Edits to a minibinder against a Rhodospirillales transcriptional regulator

The target was a transcriptional regulator from Rhodospirillales, or possibly one domain of it.

Target sequence: MTSFHLITDDELARFSAVLRENGWGEEAFELQDEELDQAQAEVENCTGQVGIRNLVTQAVEVYRLGPGWEWVADFSRDLSNGKFGQPPGTTPRI

Starting binder sequence: PLDLSPGQIESVLAILREYIGQEKFANALAYFKSVAAGASPASAQRTLERFRELLLEYSKRRLARMFEERERAGESGALFFRRSNQ

In silico complex, binder last:
């Protein structure tokens, strides 16, 4: 059971909207956020990070969290650029 | 040296984090920031960005391993994507 410490319900709602806009189901993705220790956070200029895995393609990306970072927008750009592969189908069901 | 290949830098950071512990890893990062601060602002910024990229790639590998371990243990799946009472 995964719980989130840094990403918010509003951000998750926006993440879900990005998935729908791109033809992906939420069940295709697994997320885990984490805090960074102080030294790592200072070098990376962020407070934490979120790992996102596509369960269909096994693609994994990590995005920075904190002031000045917009992980949902960063994810949306990578998704549109094909970093997570293509959704299982765009073929009409009818 | 600052002209290490991406693979060499990745190897150094992985060794530093796992071998020298968190305190010494923080000291190594502070040293690299100190060296970068002694160079031109643009050069210092590029040096820090290269270290940031390596740390992100390290995090990506670590989280990929964590996700794979969860799947092997039958614990895969994000909490927020499970259906609950509406």
């Amino acid at each position: 059971m995964t719980s989130f410490h840094l990403i918010t319900d509003d951000e998750l709602a926006r993440f879900s909207a990005v998935l729908r806009e791109n033809g992906w189901g939420e069940e295709a993705f697994e997320l885990q956020d984490e805090e960074l220790d102080q030294a790592q956070a200072e070098v990376e200029n962020c407070t934490g990070q979120v790992g996102i895995r596509n369960l269909v393609t096994q693609a994994v990306e990590v995005y920075r969290l904190g002031p000045g970072w917009e992980w949902v927008a960063d994810f949306s750009r990578d998704l549109s650029n094909g970093k997570f592969g293509q959704p299982p189908g765009t073929t009409p069901r009818i | 040296p600052l002209d290490l290949s991406p693979g060499q830098i990745e190897s150094v950071l992985a060794i530093l984090r796992e071998y020298i512990g968190q305190e010494k890893f923080a000291n190594a990062l502070a040293y690299f920031k100190s060296v970068a601060a002694g160079a031109s602002p643009a050069s210092a910024q590029r040096t820090l960005e290269r270290f940031r990229e390596l740390l992100l790639e390290y995090s990506k590998r670590r989280l990929a391993r964590m996700f794979e371990e969860r799947e092997r243990a039958g614990e895969s799946g994000a909490l927020f994507f499970r259906r609950s009472n509406q």

All structures and statements about binding here came from computation, and none was measured.

The first mutant combined G21R, L79I and F80R, and its predicted binding was far stronger than that of the starting design. In binder helix 4, L79 had only grazed target T2, whereas I79 lay against target E26 and F29 and formed a backbone-to-backbone hydrogen bond with F29. Binder position 80 traded hydrophobic contact with target F4 and L12 for a salt bridge to E30. Position 21, in helix 1, had no lasting contact either way. Binder helix 2 also joined the interface, with F25 against target D37 and L29 against target A39 and E42. The new contacts of either helix could have contributed, and no edit could be credited alone. All three were carried forward.

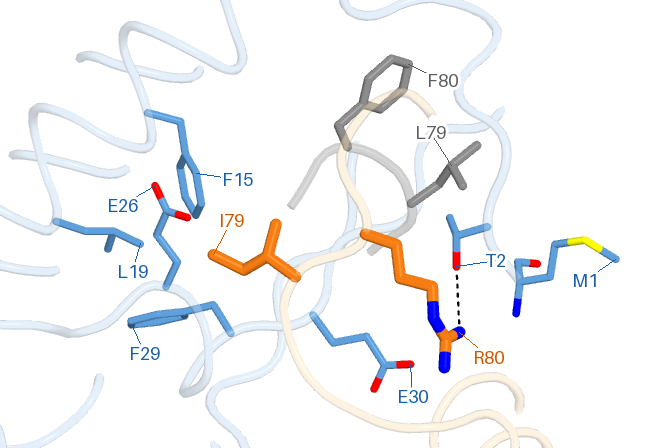
L79I and F80R near target E26, F29 and E30, with the old binder laid onto the new pose, old side chains in gray, new ones in orange and target residues in blue. Throughout, dashed lines are the polar contacts of just the one model drawn; the text follows the consensus of the predictions, so the two can differ.

K33F, L63I and R80Q together were predicted to impair binding relative to the best design so far. Binder K33, in helix 2, lost its salt bridge to target E42, and R80 lost its bridge to target E30, the glutamine resting on target T2 instead. In helix 3, I63 touched target V62 as leucine had. Removing positive partners for acidic target residues was a plausible cause, and the edits were dropped.

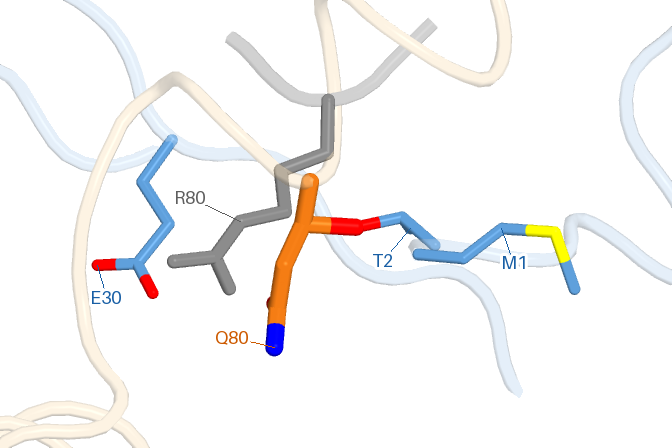
R80Q with target M1, T2 and E30.

The mutant with G77V, A78F and F81W was predicted to be neutral. Binder loop position 77 and helix 4 position 78 lost their marginal contacts, while the larger ring of W81 kept target L12 and also reached F4. The added hydrophobic bulk brought no net gain and was not kept.

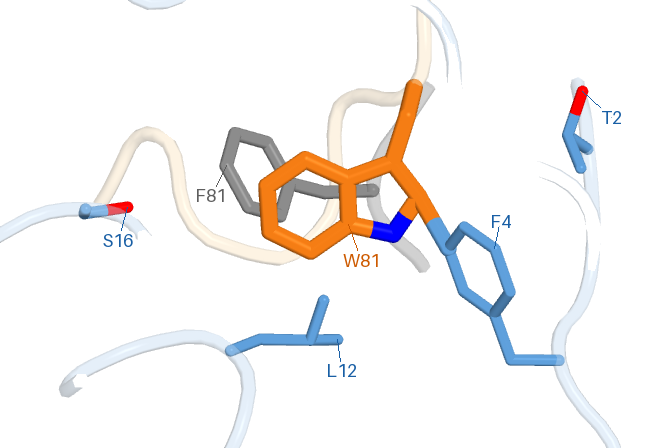
F81W with target T2, F4, L12 and S16, the old binder laid onto the new pose.

For F67N, E75R and R80F, the predicted effect was negative. Binder F67, in helix 3, had covered a patch of target strands made of E30, L31, Q32, G51, R53 and V60, but the small, polar asparagine reached only R53. Nearby binder residues L63, M66 and R70 lost contacts too. F80 lay against target E26 and E27 without the E30 salt bridge, and loop position 75 stayed out of the interface. The losses at both 67 and 80 may have mattered.

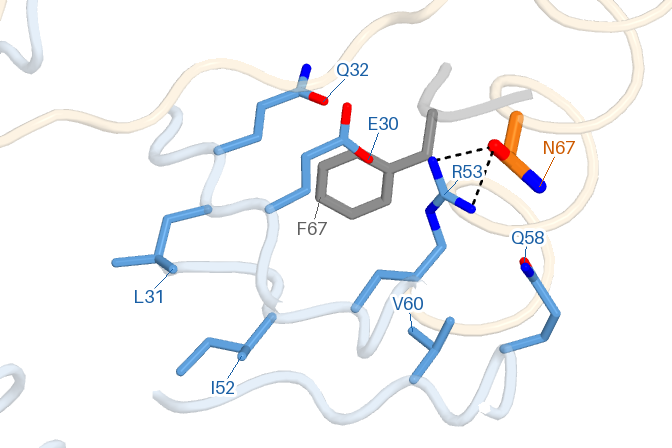
F67N with target E30, L31, Q32, R53 and V60.

A mutant carrying F51V, E71K and A78D ranked worse. In binder helix 3, the shorter V51 scarcely reached target V43, and K71 replaced a salt bridge to target R53 with two neighboring positive charges. Binder position 78 remained peripheral. Repulsion and poorer packing were both reasonable explanations, which this mutant could not separate.

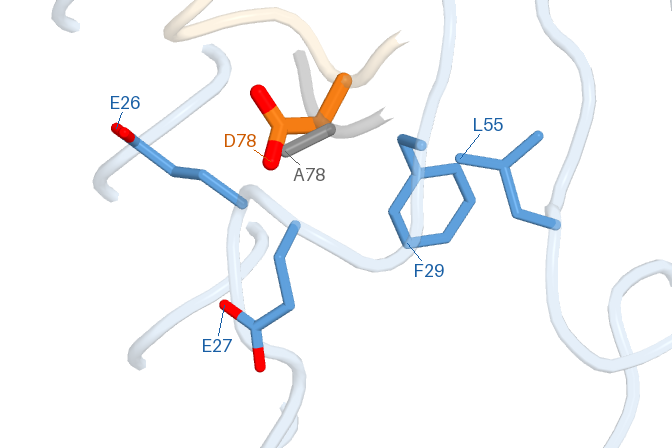
A78D with target E26, E27, F29 and L55.

With F67L, I79E and R82N, predicted binding was weaker. Binder L67 retained target E30 and R53 but left the rest of the phenylalanine's patch, suggesting that an aliphatic side chain was a poor substitute for the flat ring. In helix 4, E79 lost the packing and backbone hydrogen bond at target F29, and N82 lost faint contacts with target S3 and F4. The binder also shifted on the target, further obscuring each edit's share.

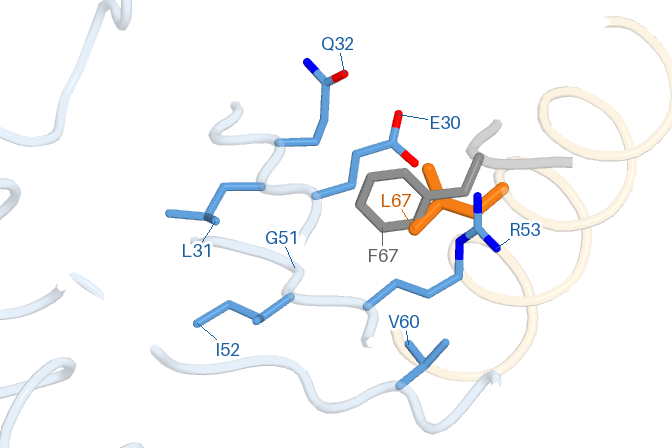
F67L with target E30, Q32, G51, R53 and V60.

A78H alone left predicted binding about the same. This helix 4 position went from brushing target E27 and F29 to brushing M1 and T2, and binder F81 picked up target F15. Position 78 appeared to contribute little with either side chain, and alanine stayed.

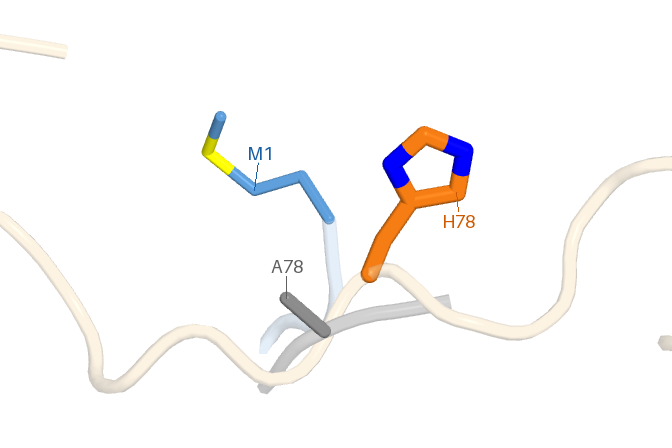
A78H with target M1, the old binder laid onto the new pose.

The predicted effect of K60L was neutral. Leucine, in binder helix 3, gave up the salt bridge to target E61 but still lay against E61 and V62 and added V60. Either the bridge was worth little or the extra nonpolar contact made up for it. Lysine was retained.

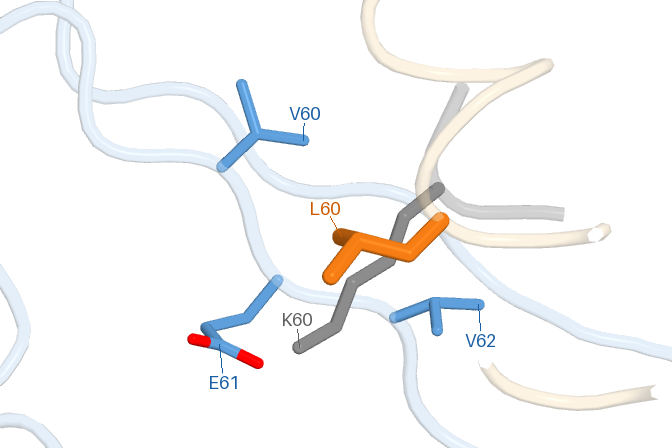
K60L with target V60, E61 and V62.

The combination of F67E, I79M and R82Q was predicted to be deleterious. Binder E67 formed a salt bridge with target R53, but it also sat near the negative charge of target E30 and lost most of the ring's packing. M79 no longer held target F29, and Q82 only skimmed target M1. The binder moved, and its M66 and R70 let go of target Q32. The new charge pair apparently could not offset these losses.

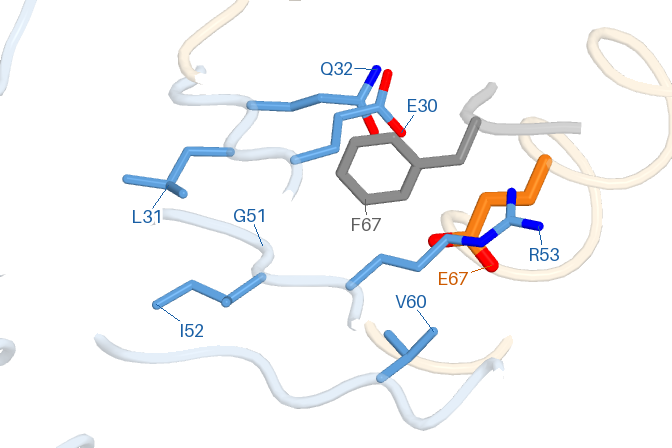
F67E with target E30, Q32, R53 and V60.

R62Y ranked about level with the best design so far and was not adopted. In binder helix 3, tyrosine rested against target E34 where arginine had made a salt bridge, and binder F67 gained target I52. A charge pair at E34 therefore seemed replaceable by packing.

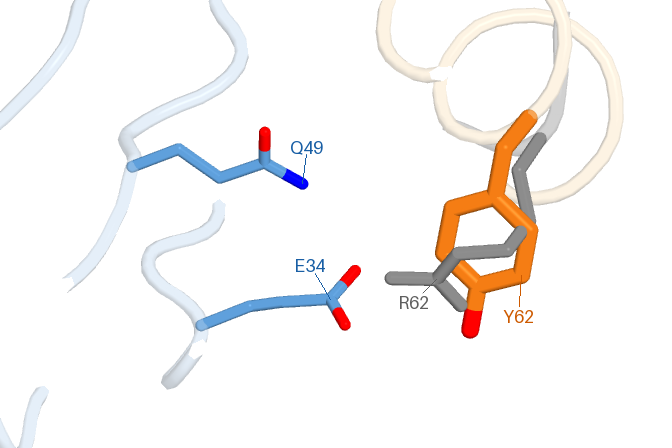
R62Y with target E34 and Q49.

F25Q was predicted to impair binding severely. The ring of binder F25, in helix 2, had lain against target D37, and glutamine found no stable partner. Along the same helix, L29 lost target A39 and E42, and K33 lost its salt bridge to E42. New contacts from binder helix 1, V12 with target V43 and I15 with target A39 and V43, did not compensate. As this was a single edit, it suggested that F25 helped seat all of helix 2.

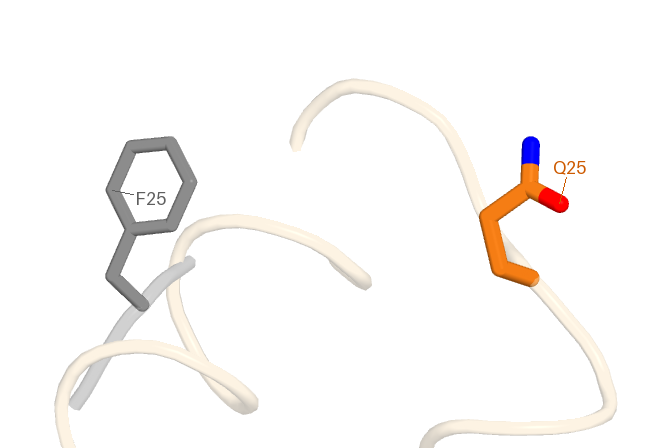
F25Q, with the old binder laid onto the new pose and no target residue near enough to draw.

L56R was predicted to improve binding. In binder helix 3, leucine had touched only target V62. Arginine formed a salt bridge with target E44 and hydrogen bonds to Q49 and the backbone of V62. Its long side chain ends in a charged group that can donate several hydrogen bonds, which probably suited this polar spot enough to outweigh lying against the positive target R64. Elsewhere, binder I79 gained target E30 and binder S59 lost target V62. The edit was carried forward into the best design so far.

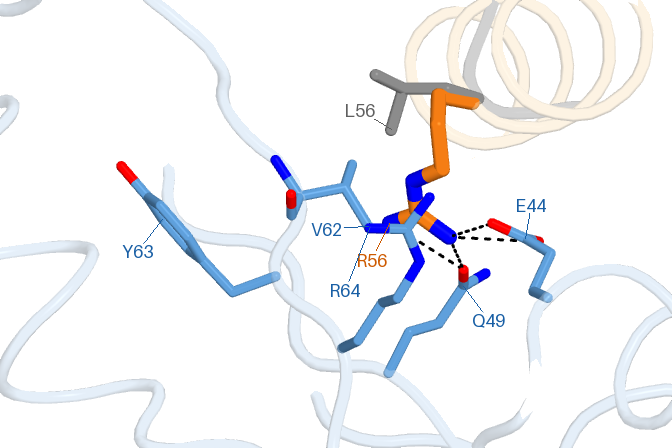
L56R with target E44, Q49, V62, Y63 and R64.

L63F made no appreciable difference to predicted binding. Leucine in binder helix 3 had touched target V62, and phenylalanine spread over Q32, E34, Q49 and G51 as well. Binder L29 gained target V43, while R56 lost its packing with target R64 and I79 lost target E30. The wider footprint gave no net benefit, so leucine stayed.

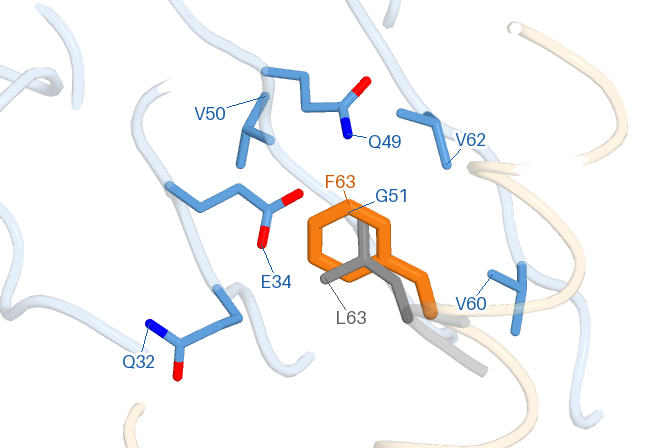
L63F with target Q32, E34, Q49, G51 and V62.

The E18V mutant ranked about the same as the best design so far. Neither side chain at this helix 1 position engaged the target. A backbone hydrogen bond from binder F67 to target R53 disappeared without evident cost, and the edit was not kept.

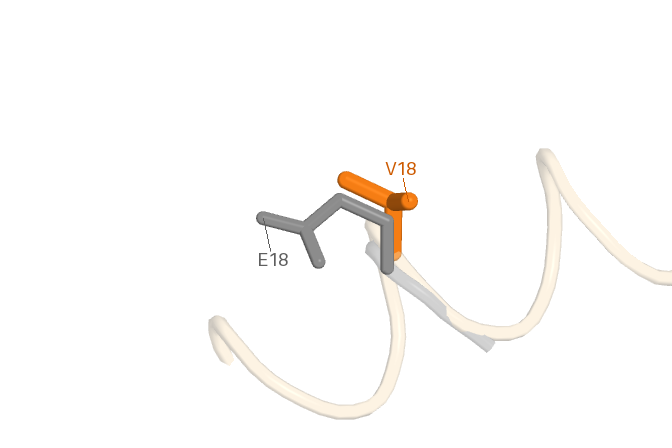
E18V, with no target residue near enough to draw.

D3N, E18V and L63F together were predicted to be neutral. Binder loop position 3 and helix 1 position 18 stayed clear of the target. F63 made the same broad contacts as before, and binder I79 again lost target E30. This agreed with the separate E18V and L63F mutants, and nothing was carried forward.

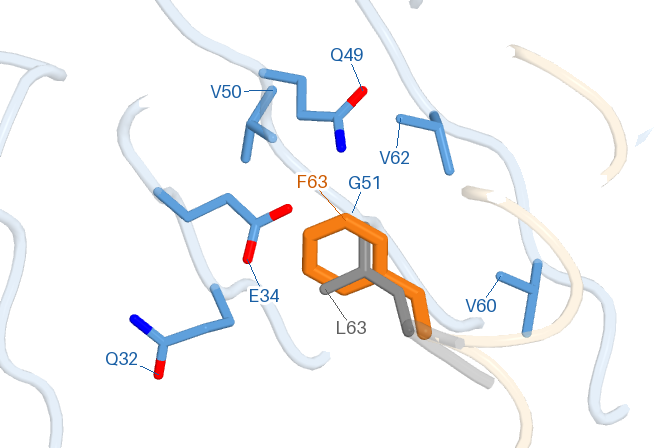
L63F, made alongside D3N and E18V, with target Q32, E34, Q49 and V62.

With G7A, L63F and E75L, predicted binding was essentially unchanged. Binder positions 7, in helix 1, and 75, in a loop, had no stable target partners. F63 again covered more of the target strands and binder L29 gained target V43, but A64 lost target V60 and F67 lost its backbone hydrogen bond to target R53. These edits were set aside.

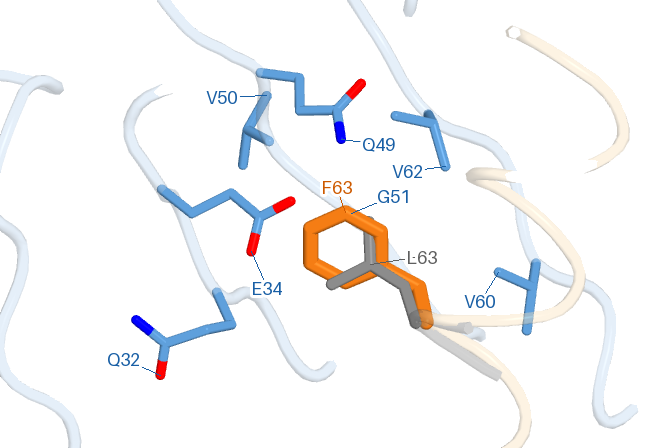
L63F, made alongside G7A and E75L, with target Q32, E34, Q49, V60 and V62.

F25W, A26L and F67Y had a strongly negative predicted effect. In binder helix 2, W25 still lay against target D37 and L26 still only grazed target A39. Binder Y67 made hydrogen bonds to the backbone of target E30, Q32 and G51, but lost contact with L31, I52 and V60, and binder A64 also left V60. The hydroxyl may have drawn the ring away from its nonpolar partners, or the bulkier helix 2 residues may have fitted poorly. The contacts did not clearly account for so large a drop.

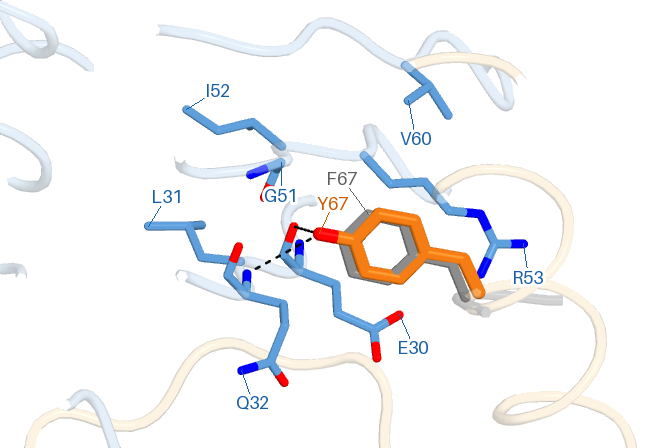
F67Y with target E30, L31, Q32, G51, I52, R53 and V60.

Y58H was predicted to be neutral and was not retained. Although it lay in binder helix 3, position 58 made no lasting target contact as either residue. The only loss was the backbone hydrogen bond from binder F67 to target R53.

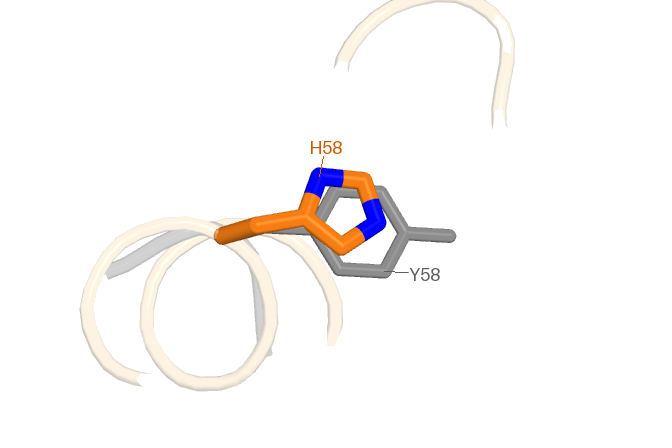
Y58H, with no target residue near enough to draw.

R46T ranked level with the best design so far and was not adopted. This helix 3 position was outside the interface before and after. Binder R56 lost its packing with target R64, F67 its backbone hydrogen bond to target R53, and I79 its contact with target E30, which suggested that these particular contacts counted for little.

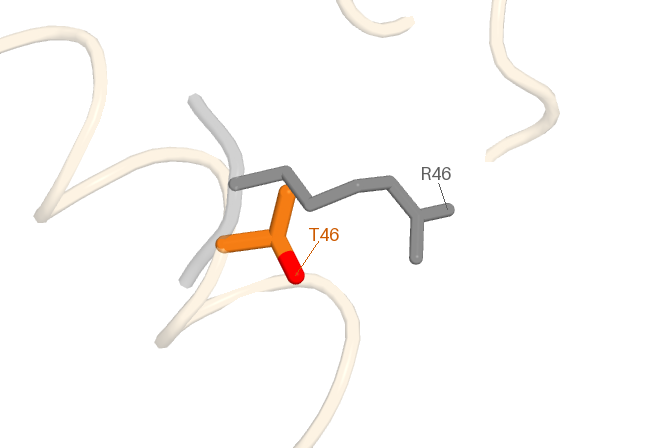
R46T, with no target residue near enough to draw.

The best design overall was the L56R mutant, which also carried G21R, L79I and F80R. Its predicted binding was far stronger than that of the start, and its interface was modelled with confidence.

Final binder sequence: PLDLSPGQIESVLAILREYIRQEKFANALAYFKSVAAGASPASAQRTLERFRELLREYSKRRLARMFEERERAGESGAIRFRRSNQ

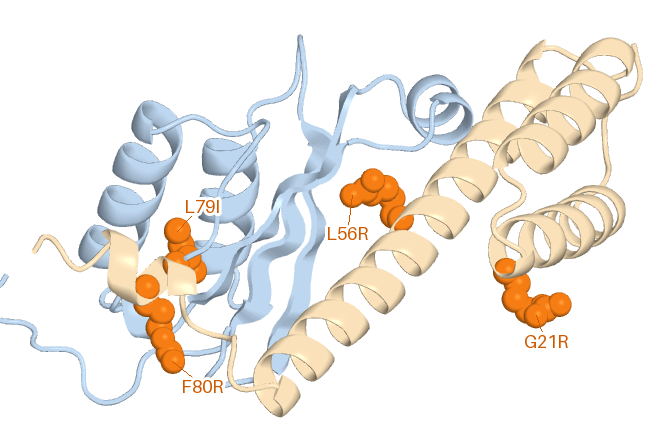
The whole final complex, with the target in pale blue, the binder in pale orange and the side chains that differ from the start as orange spheres.

The predictions favored a binder that laid helix 3 across the target's strands and held helix 2 against target D37 to E42. They favored phenylalanine at binder position 25, where glutamine alone was very costly, and at 67, where every mutant with a replacement ranked worse, though each carried other edits. The clearest single gain was arginine at binder position 56, reaching target E44, Q49 and the V62 backbone. Evidence from combined edits also favored complementary charges, with binder K33 facing target E42 and binder E71 facing target R53, along with a large hydrophobic residue at 51 against target V43. Binder I79 and R80 belonged to the largest predicted gain, although their initial contacts were not among those of the final model.

The predictions argued against removing the ring at binder position 25 and, less directly, against replacing F67, reversing the charge at 71 or removing the positive charges at 33 and 80. They tolerated leucine at 60, tyrosine at 62 and phenylalanine at 63 without rewarding them, and showed no benefit from editing only positions away from the target.